The target was a DUF4164 domain-containing protein.

Target sequence: MTDETTNLVLEHLKRLQAEQTASRERDQEILSRLAQIEIGLARLARDQASNHAETVEDRHVVDKIKSRLDRIERRLDLVEHPPQ

Starting binder sequence: PPPEDLSPPEARAEAYRRNGDPIGEIVDNLEAVVELLEESGDPKAEFARRALEATRRTRRSVLEKAAQ

All structures and binding changes below came from a model's prediction of each variant's interface, and none was measured.

Round 1 changed the binder's N to D at position 29 and D to S at position 42. Against the reference, at this point the starting design, the variant was at a disadvantage in predicted binding. N29, in the binder's first helix, had hydrogen-bonded to target R33 and rested against R33 and I37, while the loop residue D42 had formed a salt bridge with target R75. The variant could not be placed reliably on the target, so either mutation might have been responsible, and both were dropped.

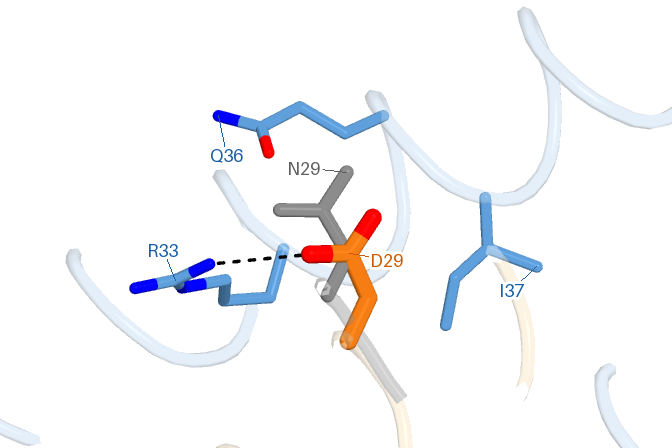
N to D at binder position 29, with the old side chain in gray, the new one in orange and target R33, Q36 and I37 in blue. These views use one predicted model apiece and draw its polar contacts as dashes; the text goes by what most predictions agree on, which may be fewer bonds.

In round 2, the binder with I to E at position 26 was predicted to underperform the reference. Binder I26, in the first helix, had lain against target I37, G40 and L41, and with glutamate there the model found no dependable binding position. That patch is nonpolar, so a carboxylate would probably have lost its surrounding water without gaining a partner. I26 stayed.

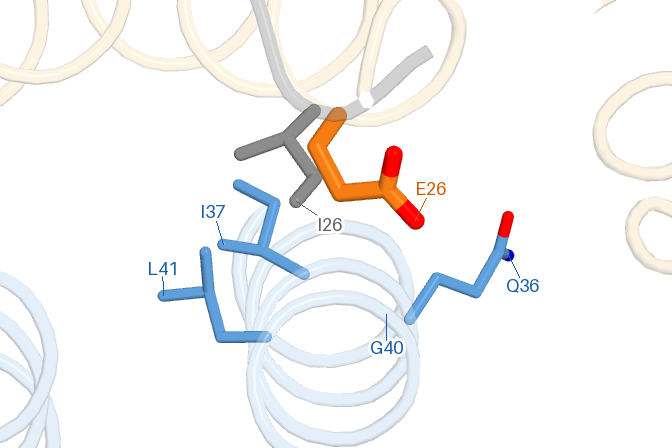
I to E at binder position 26, with target Q36, I37, G40 and L41.

Round 3 introduced K to D at position 44, and this binder was expected to bind more avidly than the reference. K44, in the binder's second helix, had put a positive charge against the equally positive target R75. Aspartate kept the contact, formed a salt bridge with R75 and also touched target I72. Turning repulsion into attraction was the likely source of the gain, and the variant became the reference.

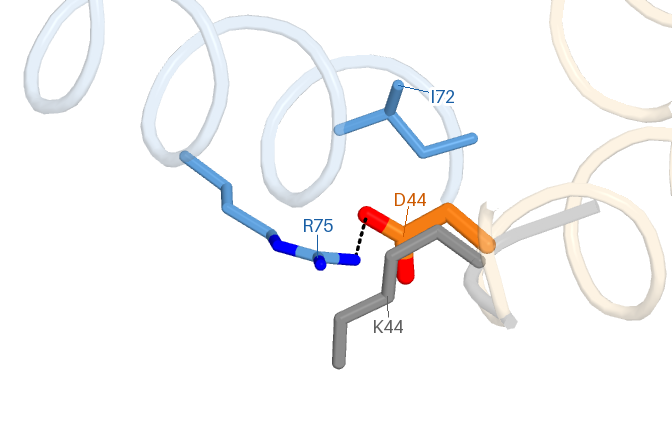
K to D at binder position 44, with target I72 and R75.

With S to P at position 7 applied in round 4, predicted binding was maintained. Neither residue made lasting contact with the target from this binder loop, so any stiffening by proline apparently mattered little to the interface. The reference was unchanged.

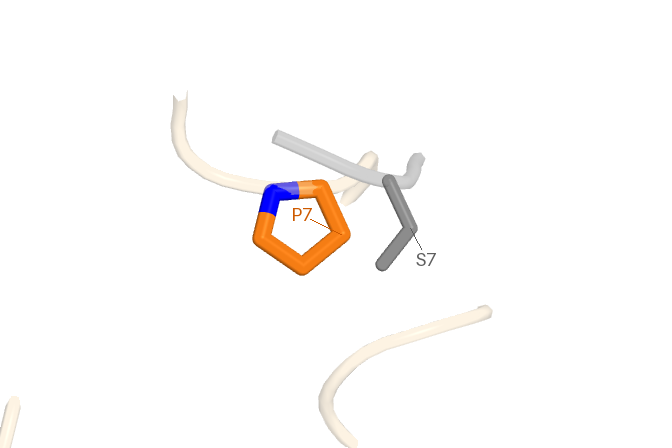
S to P at binder position 7, with no target residue near enough to be drawn.

Round 5 combined N to Q at position 29 with V to D at position 33, and compared with the reference the binder showed a large loss of predicted affinity. Binder V33 had nestled against target I30, R33 and L34, a helical turn from the hydrogen bond between binder N29 and target R33. No trustworthy complex emerged for the variant. Aspartate may have buried a charge among nonpolar side chains, and the longer glutamine may have misplaced its amide, but the effects were not separated. Neither mutation was kept.

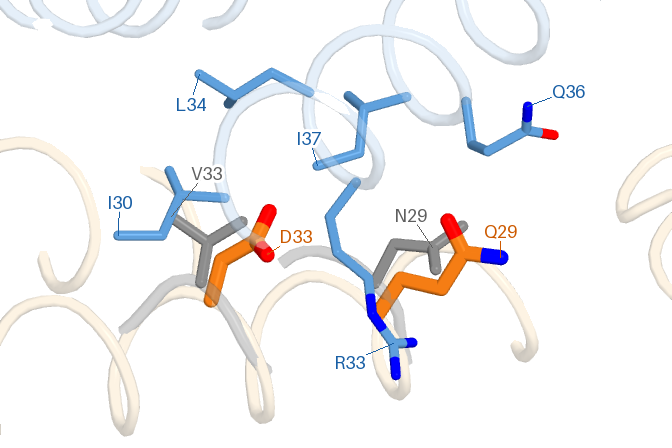
N to Q at binder position 29 and V to D at position 33, laid onto the earlier design's pose, with target I30, R33, L34, Q36 and I37.

Round 6 set R to D at position 50 against the reference, and predicted binding was a tie. R50, in the binder's second helix, had hydrogen-bonded to target R68 through the backbone, whereas aspartate simply leaned on R68. Elsewhere, binder R17 no longer sat near the like charge of target R43. These changes brought no evident net benefit, and R50 stayed.

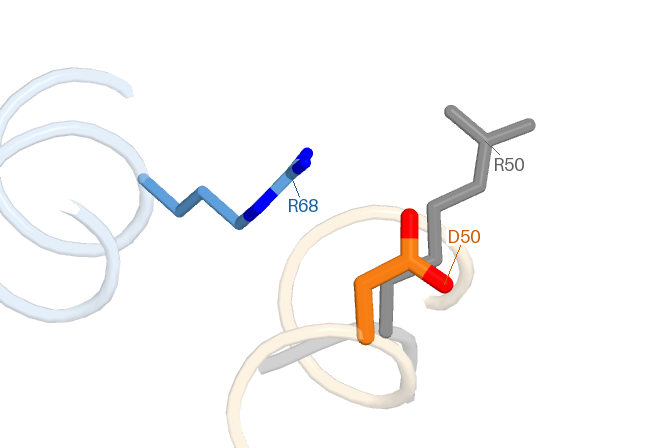
R to D at binder position 50, with target R68.

In round 7, the binder with D to S at position 42 and R to K at position 50 fell short of the reference in modelled binding. Lysine preserved the backbone hydrogen bond to target R68 and lay against that residue, and binder R17 again moved clear of target R43. Serine, however, gave up the salt bridge to target R75 and found no stable replacement. That loss seemed the likelier cause, although this pair alone could not establish it. Both mutations were dropped.

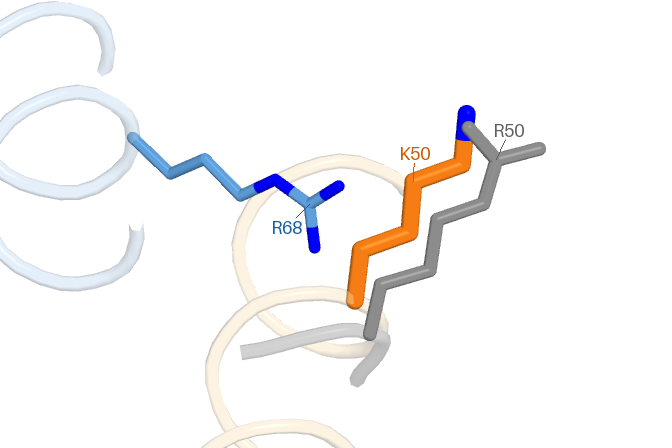
R to K at binder position 50, with target R68.

Round 8 paired E to W at position 10 with N to R at position 29, giving a binder expected to bind far less avidly than the reference. Binder E10 had made no persistent target contact, while N29 had hydrogen-bonded to target R33. The model could not settle on a position for the variant. A bulky, positive arginine facing target R33 was a plausible problem, though the tryptophan could not be ruled out. The reference stood.

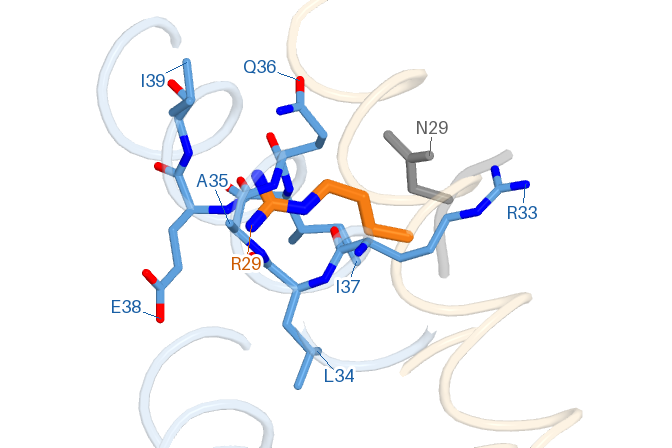
N to R at binder position 29, laid onto the earlier design's pose, with target R33 through I39.

With R to E at position 50 applied in round 9, computed binding held level. Glutamate, longer than the aspartate tried earlier, formed a salt bridge with target R68 as well as touching it. Binder R17 left the vicinity of target R43, but binder V33 lost contact with target L34. Gains and losses may have cancelled, or charge at this position may have counted for little. The mutation was not adopted.

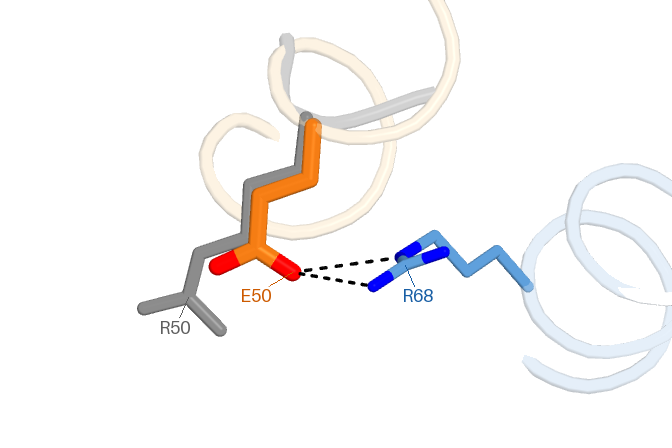
R to E at binder position 50, with target R68.

In round 10, the binder carrying L to E at position 36 showed a large drop in predicted affinity relative to the reference. L36, in the binder's first helix, had fitted against target E29 and I30, and the variant had no reliable docked arrangement. Glutamate probably removed nonpolar cover from target I30 while bringing a negative charge next to target E29. L36 stayed.

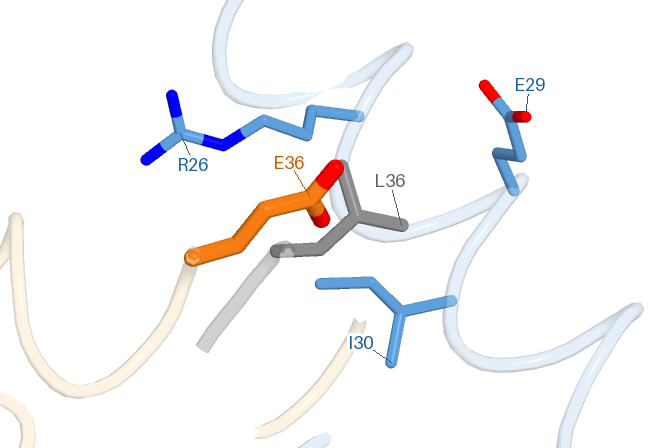
L to E at binder position 36, with target R26, E29 and I30.

Round 11 tested D to W at position 42 with T to N at position 58, and the advantage in predicted binding went to the reference. Binder D42 had paired with target R75, while T58, in the second helix, had only grazed target D58 and V61. The variant's placement was too uncertain to read new contacts. Tryptophan could not have supplied the salt bridge and may have crowded the loop, but the asparagine's share was unknown. Neither was kept.

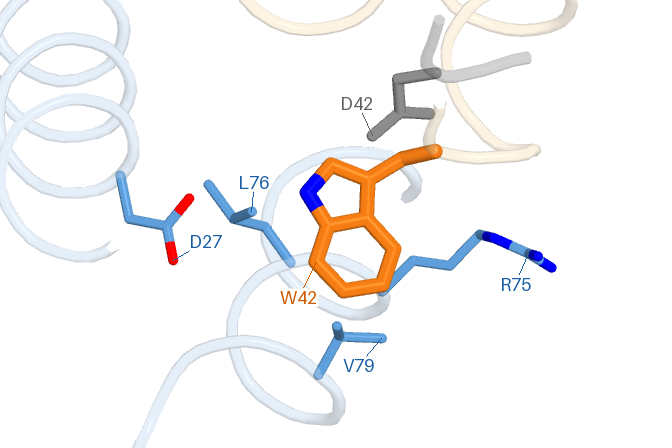
D to W at binder position 42, with target D27, R75, L76 and V79.

In round 12, the binder with P to L at position 9 and D to L at position 44 was predicted to trail the reference. Binder position 9 touched target Q36 before and after. Binder L44 still lay against target R75 but lost the salt bridge and the contact with target I72, and the binder shifted on the target. This fitted the preference for a negative charge suggested by round 3, although replacing the proline may also have contributed. Both were discarded.

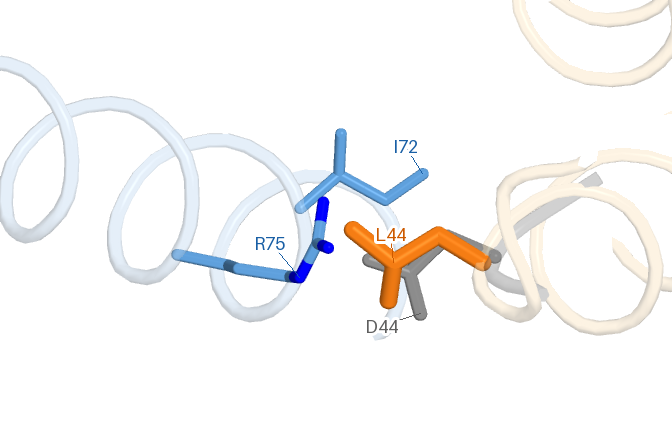
D to L at binder position 44, with target I72 and R75.

Round 13 tried D to S at position 42 alone, and the binder was expected to hold the target less tightly than the reference. The salt bridge to target R75 disappeared, and the short, neutral serine made no consistent contact. This mutation was therefore enough for a predicted loss and could account for round 7. D42 stayed.

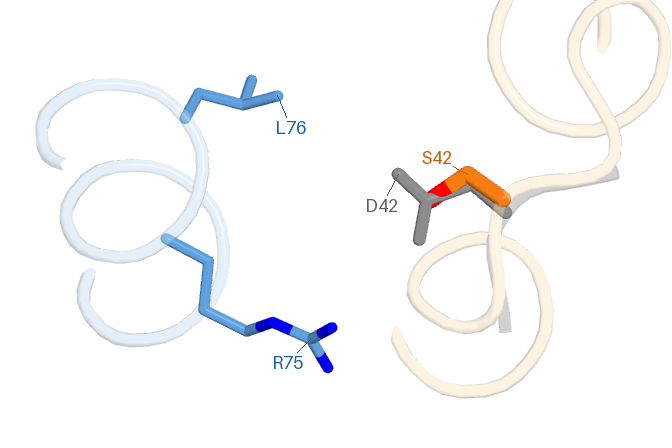
D to S at binder position 42, with target R75 and L76.

With N to E at position 29 applied in round 14, predicted binding was reduced. An acid might seem a natural partner for target R33, yet no dependable complex was obtained. The smaller, neutral asparagine probably suited a site that involved both hydrogen bonding to target R33 and sitting against the nonpolar target I37. N29 was retained.

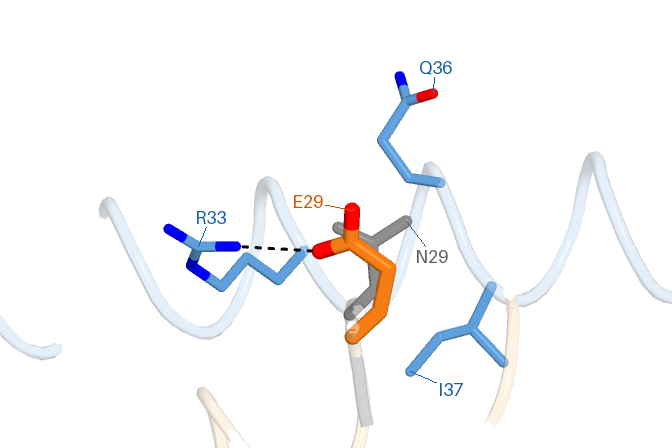
N to E at binder position 29, with target R33, Q36 and I37.

Round 15 compared P to Q at position 22 with the reference, and predicted binding favored the variant. P22, in the binder's first helix, had made no sustained target contact, whereas glutamine hydrogen-bonded to target D47. Binder N19 also came against target L44, and binder R17 moved away from target R43. The amide's reach and ability to donate a hydrogen bond, both lacking in proline, probably helped. This variant became the reference.

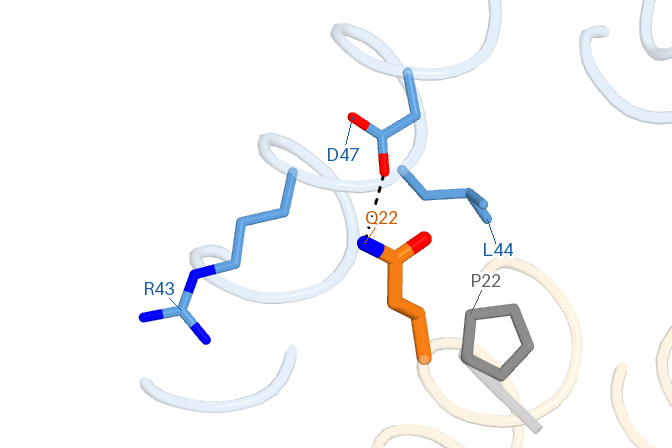
P to Q at binder position 22, with target R43, L44 and D47.

In round 16, the binder with S to A at position 40 matched the reference in computed binding. Serine, at the end of the binder's first helix, had brushed target R26, and alanine sat more fully against it. The extra contact was apparently too small to matter, and S40 stayed.

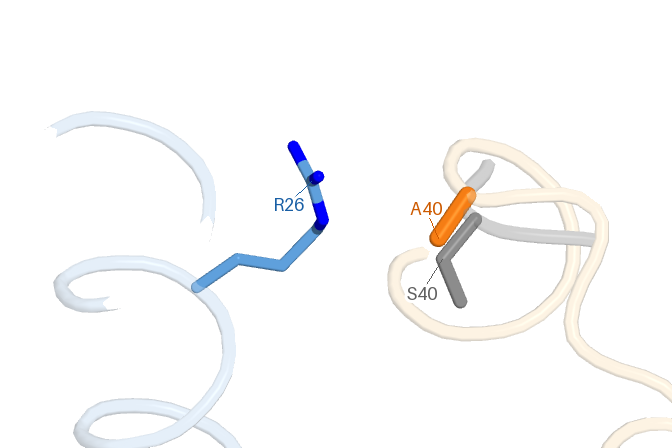
S to A at binder position 40, with target R26.

Round 17 brought A to G at position 54 and T to E at position 58, and the binder was expected to bind more avidly than the reference. Binder position 54 traded a light touch on target V61 for one on target R68. Binder T58 had rested on target D58, while E58 lay against target V61 and K64 and formed salt bridges with K64 and R68. Binder Y16, Q22 and I23 gained contacts with target D58, L44 and I65, respectively, while binder D42 lost its bridge to target R75 and binder D44 left target I72. The new charge pairs plausibly helped, but glycine may have let the helices settle differently. Both mutations entered the reference.

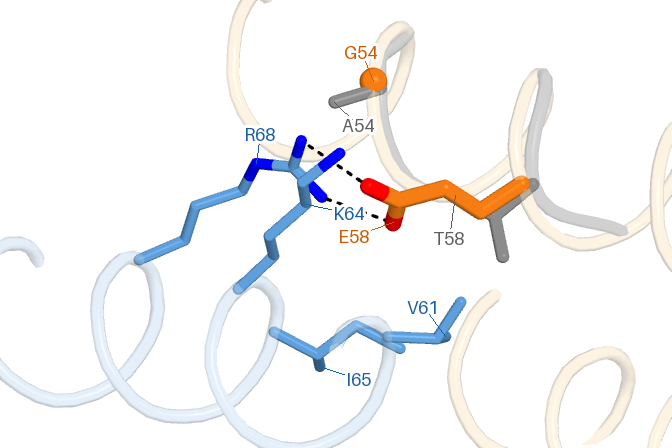
T to E at binder position 58 and A to G at position 54, with the old binder laid onto the new pose and target V61, K64, I65 and R68 drawn.

With S to P at position 7 and A to V at position 48 applied in round 18, predicted binding was enhanced. Binder P7 only skimmed target A53, while valine, in the second helix, pressed against target I72, which alanine had scarcely reached. Binder Y16 gained a hydrogen bond to target D58, and binder I26 and A51 gained contacts with target I65 and I72, respectively. Binder R12, Y16 and I26 parted from target E54, T55 and G40, respectively. Since the proline alone had made no difference on an earlier reference, valine's fuller nonpolar contact was the likelier cause. Both were kept.

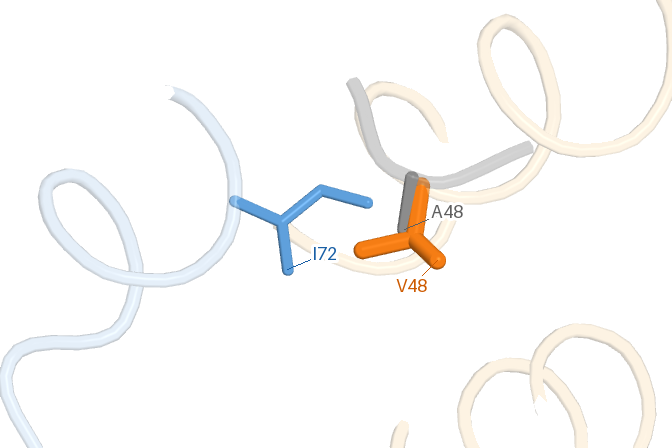
A to V at binder position 48, with target I72.

The round 18 variant was the best overall, with a confidently modelled interface and far better predicted binding than the start. Its new residues were P7, Q22, D44, V48, G54 and E58.

Final binder sequence: PPPEDLPPPEARAEAYRRNGDQIGEIVDNLEAVVELLEESGDPDAEFVRRALEGTRRERRSVLEKAAQ

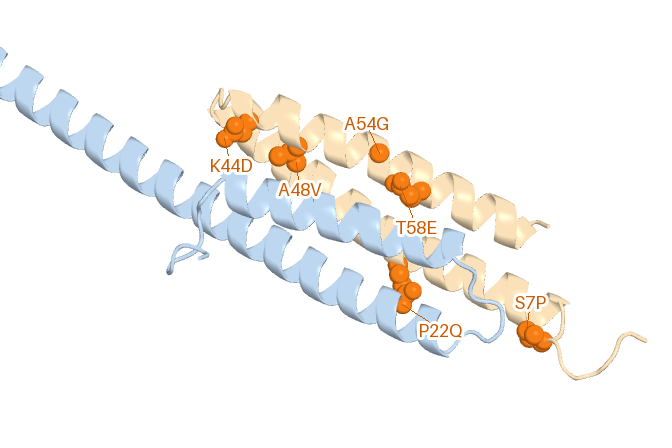
The final complex, with the target in pale blue, the binder in pale orange and the side chains that differ from the start as orange spheres.

Taken together, the predictions favored a binder whose first helix laid nonpolar I26, V33 and L36 along target I30, I37 and L41, with a small neutral amide at position 29 for target R33 and a hydrogen-bond donor at position 22 for target D47. On the second helix they favored an acid at position 44 for target R75 and, on the evidence of paired mutations, a branched nonpolar residue at 48 for target I72 and an acid at 58 for target R68. Aspartate was preferred to serine at binder position 42, although its salt bridge was absent from the final complex. The single mutations at binder positions 7, 40 and 50 made little difference. The predictions argued against acids on the binder's nonpolar face, against the tested replacements for N29 and against a positive charge facing target R75.